A binder for this site on a C-type lectin domain-containing protein from Neognathae faces a mixed surface. Aromatic and aliphatic side chains, on and around a target helix, lie beside hydroxyl, amide and charged groups. Covering nonpolar surface is generally favorable, whereas a polar group stripped of water needs a new partner. All structures and binding outcomes here are computed predictions, not measurements.

Target sequence: SNVTLLNPELLGGDPPFCCVPPSPGCPPCSKGWTYFGNSCYFYSKTESSWENAQSFCSLLGSKLLEVDSPEEKGHVRTMLQSSSWLGIKDEEVEGTWKRADGTILSRENSSWHRNEPNGGRQENCAVVREDGEWYDYPCTSKLSWVCEGHP

Starting minibinder, 91 residues: SLSMRERVRERMSREALRRFVRIFRSALKEIIEEYEEAEEITEEVEEEYRRKLRLHLELMEEAEEQFEDKFGKVDDIVKQEIENVRERIAQ

Computed backbone of the complex, before any changes:
């Protein structure tokens, strides 16, 4: 049989238990997470600092949202109900924003609002607002967040 | 082998458990310290303290649910940490 049939016991642990593509009786994401574009997303119901949000996502084996495509931007925009943390920071060199894995975010792969980022070293954390545009905020602000993980 | 995969999952579960305890105890400590360091315990300070505790509890409960969904069970220490916060809110 193949992975689209429910044969998880033949394949062993969690990584062949991923149900991609989704099928009845084999959801690709944990309860409370939403599937899109081969990723699973969790939209928080509480607000917290960037650090707490990142730690929450890390607890669950995930990371803060990184918007990497127009399709993902469009999806996230339809789901957001409030300003939410992104998984990028500007800690080491002003104006150089990095993903969780340390890679530098290019301007062409970003959705900064006009004249953003503009906060200097006091606003080192990135936020996506409901319009899909990005802003820099103080990392101690209390905002909702989105965790992104694999199926 | 299957035994190797089970050991990896158990290790991940124990690591997640350690992160849960560390994160939530640290956050609770900060909430308590902020309250205790207030120059005067006004109604506003008390309300802010309880608001932070309730939000903290909601986050813990959400994490507990996700932990159980991912790993199939929740260690009693997680339940104990949550109950400790509930007791603080109830007083």

Initially, binder helix 1 meets target Ser55 and Leu59, while helix 2 reaches target Lys31, Trp33, Phe42, Phe56, Leu60 and Trp145. Every substitution is made in the binder, on the running best.

## Step 1

The substitutions p.Met12Ser + p.Leu17Ser + p.Arg51Glu replace two helix 1 residues and one helix 2 residue, none in lasting contact with the target. For this trio, predicted binding is much higher, and all three are carried forward.

The new residues also stay clear of the target, but the binder repositions. Its Phe67 gains target Leu59, while its Glu62 and Ala63 loosen from target Phe56 and its Asp69 leaves target Lys31. These contacts neither explain the gain nor single out a substitution.

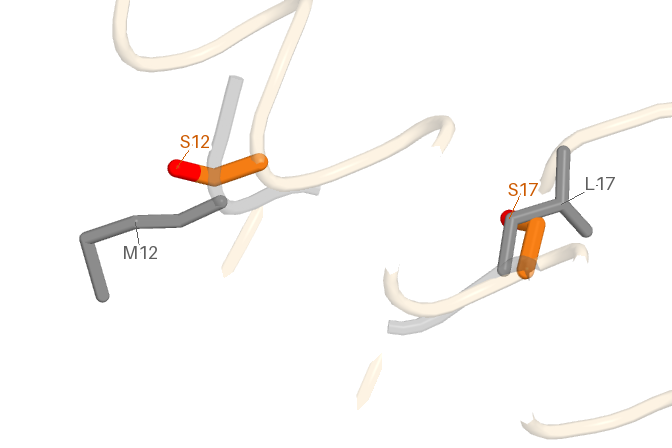
Close-up of p.Met12Ser + p.Leu17Ser, with old side chains gray and new ones orange; target residues, otherwise blue, are too distant to draw. Each close-up shows one of several predicted models, with close polar atoms joined by dashes; the text goes by what most predictions agree on, which may be fewer bonds.

## Step 2

In helix 2, p.Ala63Val enlarges an alanine that only grazes target Phe56 and Leu60. As modelled, this is a large gain for binding, and it is kept.

Valine packs against both residues, although binder Glu62 loses target Phe42. In this background, the added methyl groups probably fill nonpolar space that alanine leaves open.

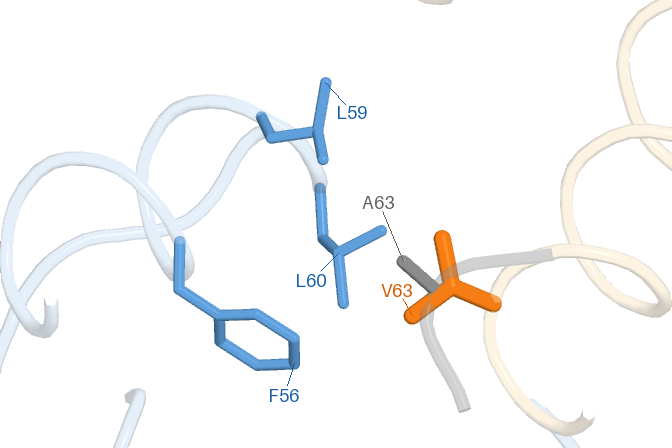
Substitution p.Ala63Val beside target Phe56, Leu59 and Leu60.

## Step 3

In p.Arg19Gln + p.Ile41Leu + p.Glu68Lys, only the original arginine engages the target, hydrogen-bonding to its Ser58 and resting on its Leu59. The prediction: essentially no change in binding, so the running best stands.

Glutamine merely brushes target Leu59, which suggests that the arginine's hydrogen bonds contribute little.

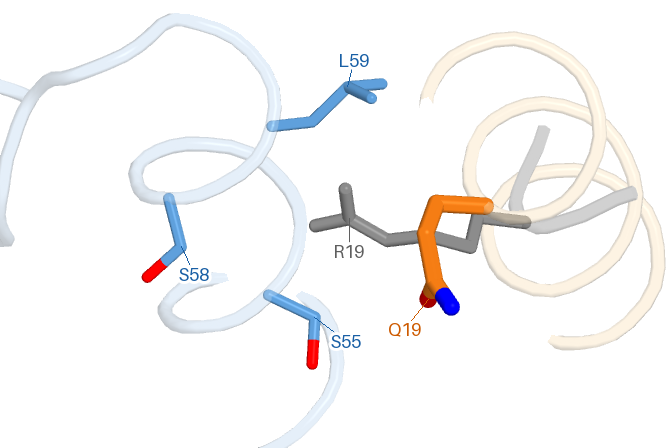
Substitution p.Arg19Gln with target Ser55, Ser58 and Leu59.

## Step 4

The pair p.Phe24Gln + p.Leu55Met replaces a helix 1 ring lying against target Phe56 and a helix 2 leucine skimming target Lys45 and Thr46. In this mutant, computed binding is greatly diminished, and both are discarded.

The pose changes, with glutamine only grazing target Leu59, and methionine target Glu47 and Lys142. Binder Ile23 also loses target Phe56. Uncovering that ring is a plausible cost, although neither substitution is tested alone.

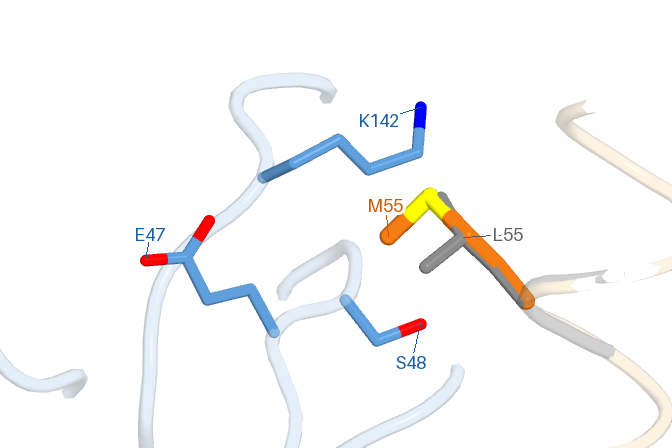
Substitution p.Leu55Met near target Glu47, Ser48 and Lys142, with the old binder overlaid on the new pose.

## Step 5

In helix 2, p.Phe67Leu replaces a ring resting on target Leu59. The expected effect on binding is about neutral, and phenylalanine stays.

Leucine keeps that contact, so aromaticity seems unnecessary here. Elsewhere, the backbone of binder Ile23 gains a hydrogen bond to target Asn52, while binder Phe20 loses target Leu59.

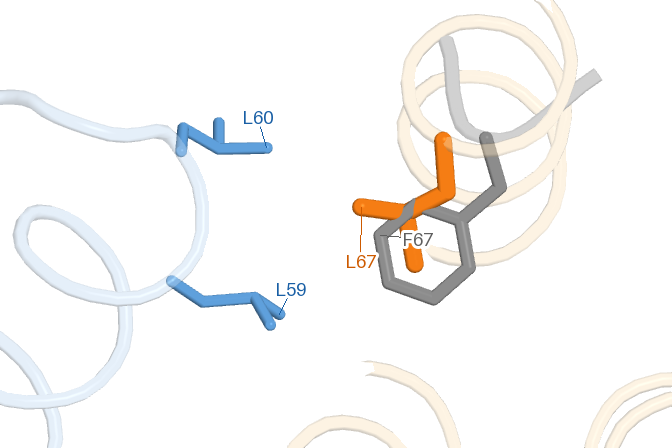
Substitution p.Phe67Leu near target Leu59 and Leu60, with the old binder overlaid on the new pose.

## Step 6

On helix 1, p.Phe24Leu + p.Ala27Met changes the ring touching target Phe56 and an alanine just reaching target Ser48 and Asn52. This variant is predicted to bind more strongly than the running best, and replaces it.

Leucine only brushes target Leu59, but methionine extends across target Ser48, Asn52, Phe56 and Trp145, and binder Gln66 gains target Leu60. The flexible thioether chain may take over the covering of target Phe56, though the gain belongs to the pair.

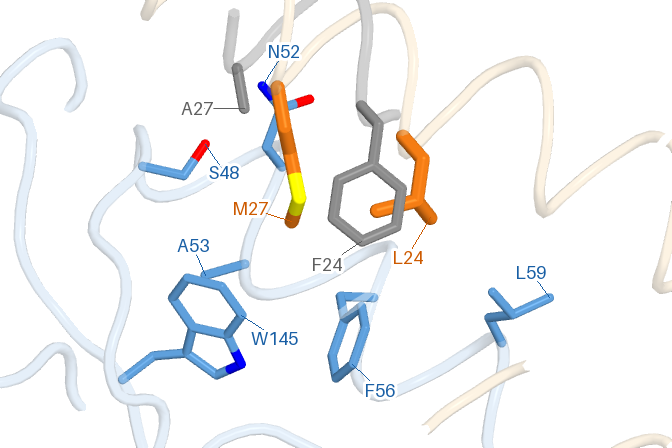
Substitutions p.Phe24Leu + p.Ala27Met with target Ser48, Asn52, Phe56, Leu59 and Trp145.

## Step 7

The pair p.Arg9Lys + p.Leu55Tyr alters an arginine with no stable partner on the target and a leucine now lying against target Lys45. For this pair, predicted binding is lower, and neither is retained.

Tyrosine still meets that lysine, and binder Phe20 gains target Phe56 and Leu60. However, binder Arg19 loses its hydrogen bond to target Ser58, and binder Val63 and Phe67 lose target Leu60 and Leu59, respectively. The bulkier ring may disturb the seating of helix 2.

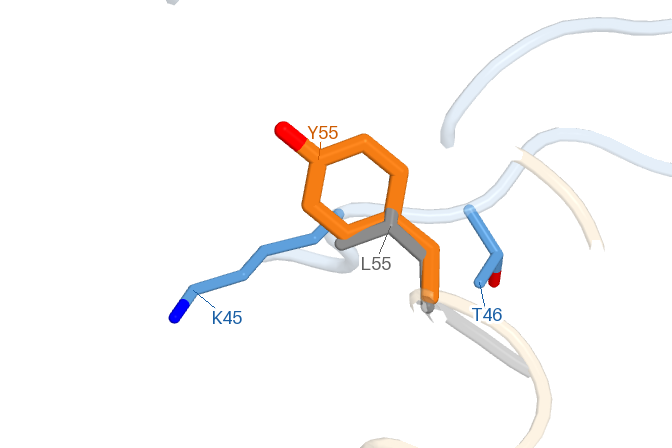
Substitution p.Leu55Tyr beside target Lys45 and Thr46.

## Step 8

The set p.Ile23Val + p.Leu24Lys + p.Glu30Leu lies on helix 1. The isoleucine spans target Ser55, Phe56 and Leu59; the leucine grazes target Leu59; the glutamate hydrogen-bonds to target Ser48, Ser49 and Asn52 and leans on target Lys142. As modelled, the set is a loss for binding and is dropped.

In a shifted pose, valine keeps only target Leu59, lysine brushes it, and binder Leu30 has no lasting contact. Binder Ser26 and Met27 also lose contacts, although helix 2 gains some. Lost hydrogen bonding and thinner packing may both contribute.

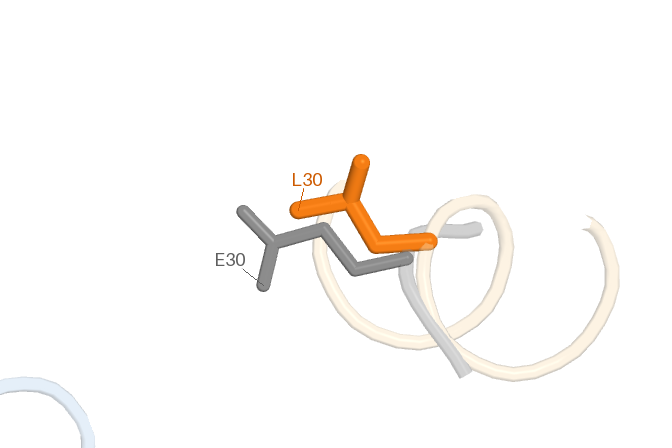
Substitution p.Glu30Leu, with the old binder overlaid on the new pose and no target residue near enough to draw.

## Step 9

The substitution p.Asp75Ser changes a loop aspartate that makes no persistent target contact. The prediction: a worse binder, so aspartate stays.

Serine makes no contact either. Binder Arg19 loses its hydrogen bond to target Ser58, but step 3 tolerates that loss, so the contacts leave this result unexplained.

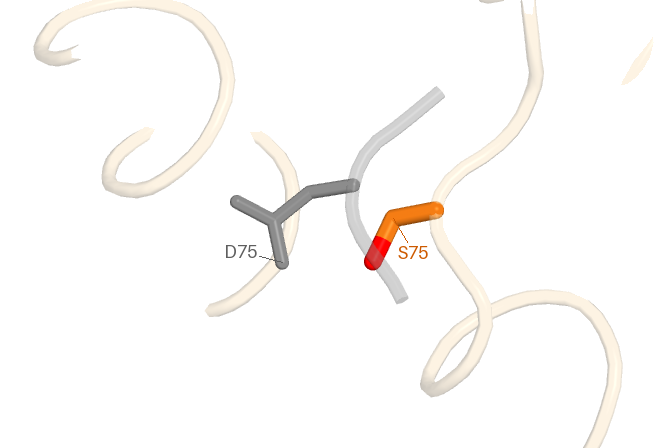
Substitution p.Asp75Ser, with no target residue near enough to draw.

## Step 10

The set p.Ser1Gln + p.Ser26Ala + p.Ile41Gly alters two loop residues outside the interface and binder Ser26, which hydrogen-bonds to target Asn52. In this mutant, computed binding is roughly preserved, and the running best is unchanged.

Alanine cannot form that side-chain bond and scarcely reaches the asparagine, while the loop positions remain unengaged. The bond may be worth little because water can replace it.

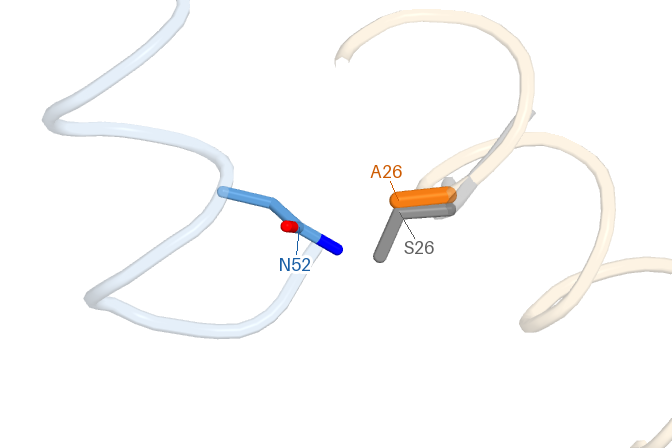
Substitution p.Ser26Ala beside target Asn52.

## Step 11

On helix 2, p.Leu59Tyr + p.Glu65Trp replaces a leucine seated against target Phe42, Phe56 and Trp145 and a glutamate salt-bridged to target Lys31. The expected effect on binding is strongly negative, and the pair is rejected.

Tyrosine retains the aromatic neighbors and adds target Ser44, Lys45 and Thr46, while tryptophan lies against the lysine without pairing its charge. Binder Val63 and Gln66 lose target Leu60, which binder Lys70 now meets. Crowding among the rings, the missing salt bridge, or both could outweigh the added contacts.

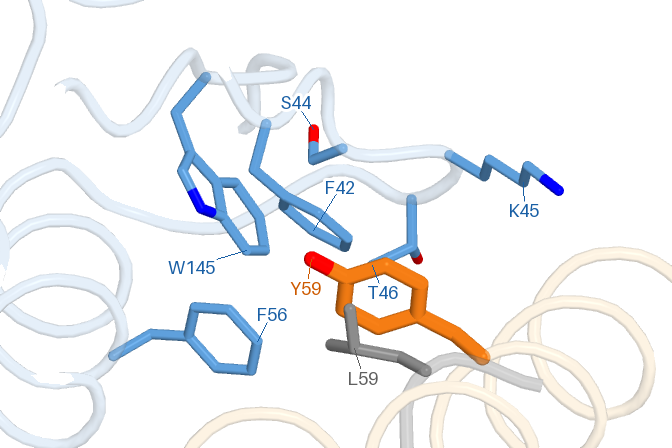
Substitution p.Leu59Tyr among target Phe42, Ser44, Lys45, Thr46, Phe56 and Trp145.

## Step 12

The substitution p.Arg19Phe removes the helix 1 arginine that bonds to target Ser58 and rests on target Leu59. This variant is predicted to bind much like the running best, and is not adopted.

Phenylalanine packs against both residues, and binder Glu65 and Gln66 gain packing with target Lys31 and Trp33, respectively. Together with step 3, this suggests a chemically permissive position.

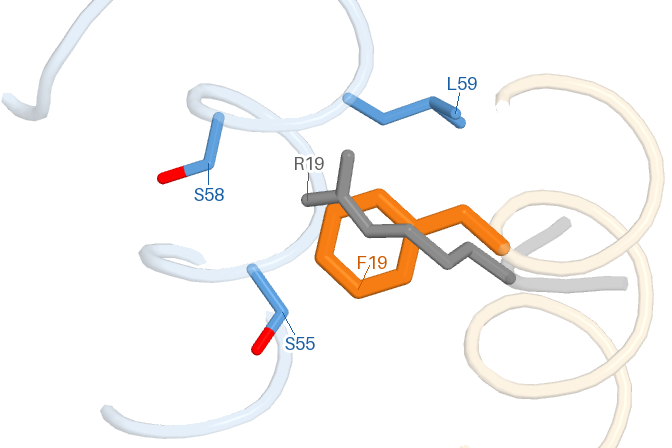
Substitution p.Arg19Phe with target Ser55, Ser58 and Leu59.

## Step 13

The set p.Leu24Phe + p.Val63Ala + p.Phe67Leu changes a leucine grazing target Leu59, a valine against target Phe56 and Leu60, and a ring on target Leu59. For this set, predicted binding is about steady, and the running best remains.

Alanine largely relinquishes the valine's contacts, but binder Phe24 regains target Phe56, binder Leu67 holds target Leu59, and binder Gln66 bonds to target Trp33. Given step 2, the new contacts may be compensating for the missing valine.

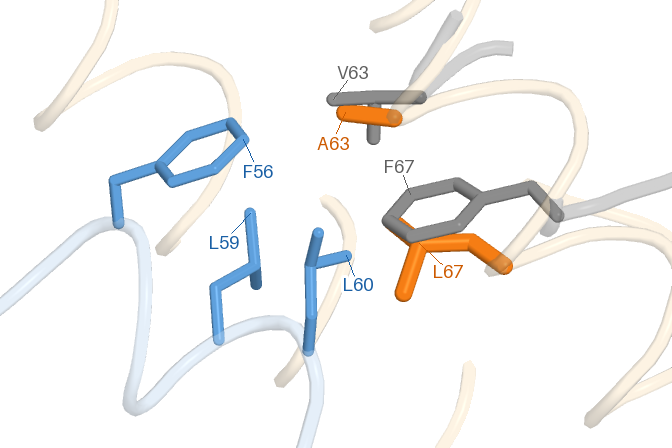
Substitutions p.Val63Ala + p.Phe67Leu beside target Phe56, Leu59 and Leu60.

## Step 14

The pair p.Val8Ile + p.Leu55Asn replaces a valine outside the interface and the leucine against target Lys45. As modelled, it is a loss for binding and is set aside.

Asparagine still touches the lysine, but the binder shifts, losing its Arg19 bond to target Ser58 and its Phe67 contact with target Leu59. A polar amide may suit the lysine's hydrocarbon stem less well than leucine does.

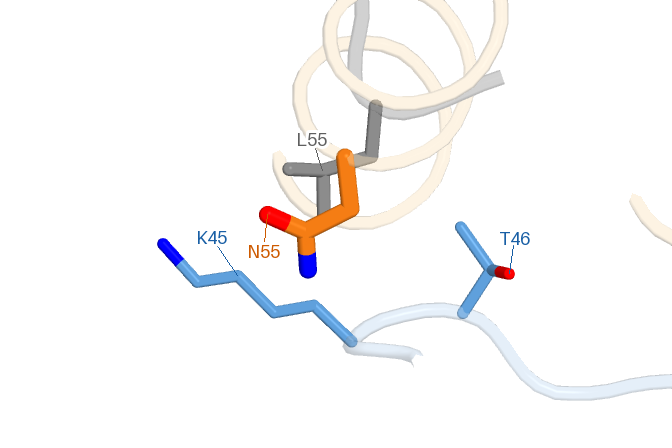
Substitution p.Leu55Asn beside target Lys45 and Thr46.

## Step 15

In p.Arg5Glu + p.Leu55Asn, the same leucine on target Lys45 changes alongside an arginine that skims target Gly12 and Gly13. The prediction: a weaker binder, which is not kept.

Glutamate makes no lasting contact, and asparagine stays on the lysine. Binder Arg19 and Phe67 suffer the same losses as in step 14, and binder Glu30 loses its bond to target Ser49. The shared asparagine is the likeliest cause, although it is never isolated.

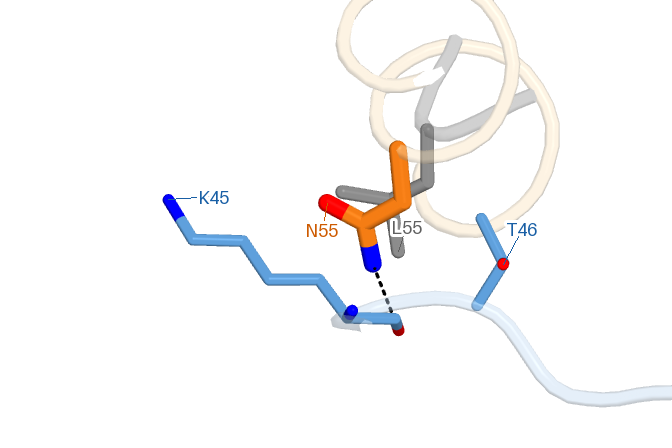
Substitution p.Leu55Asn with target Lys45 and Thr46.

## Step 16

The pair p.Phe20Tyr + p.Gln66Ala alters a helix 1 ring on target Leu59 and a helix 2 glutamine on target Leu60. In this mutant, computed binding is diminished, and both originals stay.

Tyrosine packs against both leucines and hydrogen-bonds to their backbone, while alanine hardly reaches target Leu60. Binder Arg19, Val63 and Phe67 also lose contacts. The new bonds may not repay the lost packing, but neither substitution can be blamed alone.

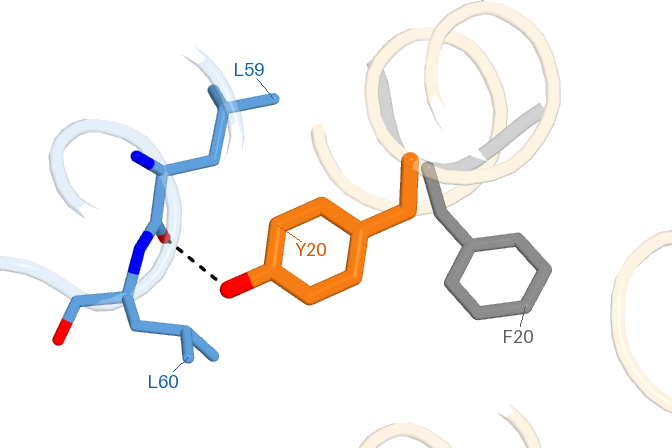
Substitution p.Phe20Tyr beside target Leu59 and Leu60.

## Step 17

The substitution p.Glu30Ser shortens the glutamate that bonds to target Ser48, Ser49 and Asn52 and leans on target Lys142. The expected effect on binding is strongly negative, so glutamate stays.

Serine only brushes that lysine, and binder Arg19 and Phe67 again lose contacts. This lone substitution suggests that the polar patch needs the reach and hydrogen-bond acceptors of glutamate, and perhaps its charge.

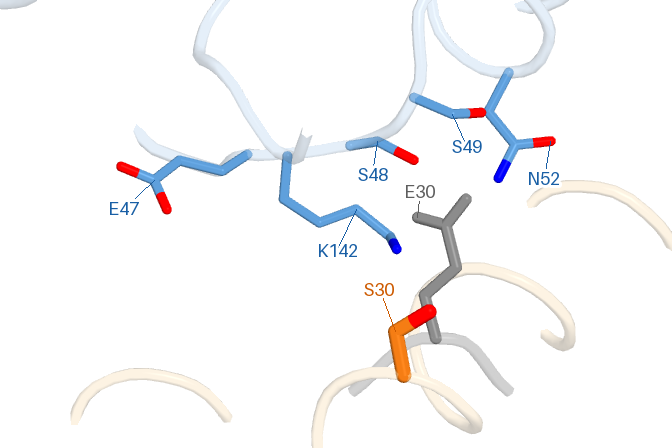
Substitution p.Glu30Ser with target Glu47, Ser48, Ser49, Asn52 and Lys142.

## What the site favors

The best design overall comes from step 6 and is predicted to bind far better than the start, through a confidently modelled interface. It carries p.Met12Ser + p.Leu17Ser + p.Phe24Leu + p.Ala27Met + p.Arg51Glu + p.Ala63Val.

Final sequence: SLSMRERVRERSSREASRRFVRILRSMLKEIIEEYEEAEEITEEVEEEYREKLRLHLELMEEVEEQFEDKFGKVDDIVKQEIENVRERIAQ

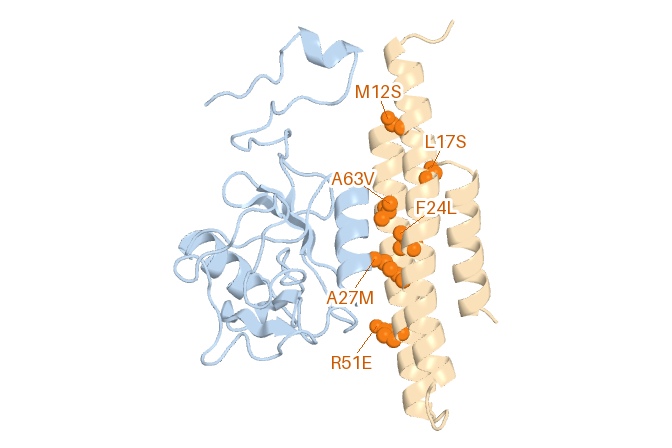
The final complex, with the target pale blue, the binder pale orange, and side chains differing from the start as orange spheres.

The predictions favor nonpolar cover for target Phe56 and its neighbors Phe42, Leu60 and Trp145, supplied by binder Ile23, Met27, Leu59 and Val63. Beside this core, they favor glutamate at binder position 30, facing target Ser48, Ser49 and Asn52, and leucine at position 55, against target Lys45. Binder positions 19, 26 and 67 tolerate the alternatives tried. Binder Asp75 and the trio Ser12, Ser17 and Glu51 are favored despite lacking direct contacts.

The predictions argue most clearly against shortening binder Glu30 to serine. Less certainly, because the substitutions come in groups, they disfavor polar residues at binder position 24, replacing the leucine at 55, combining tyrosine at 20 with alanine at 66, and placing large aromatics at 59 and 65 at the expense of the salt bridge to target Lys31.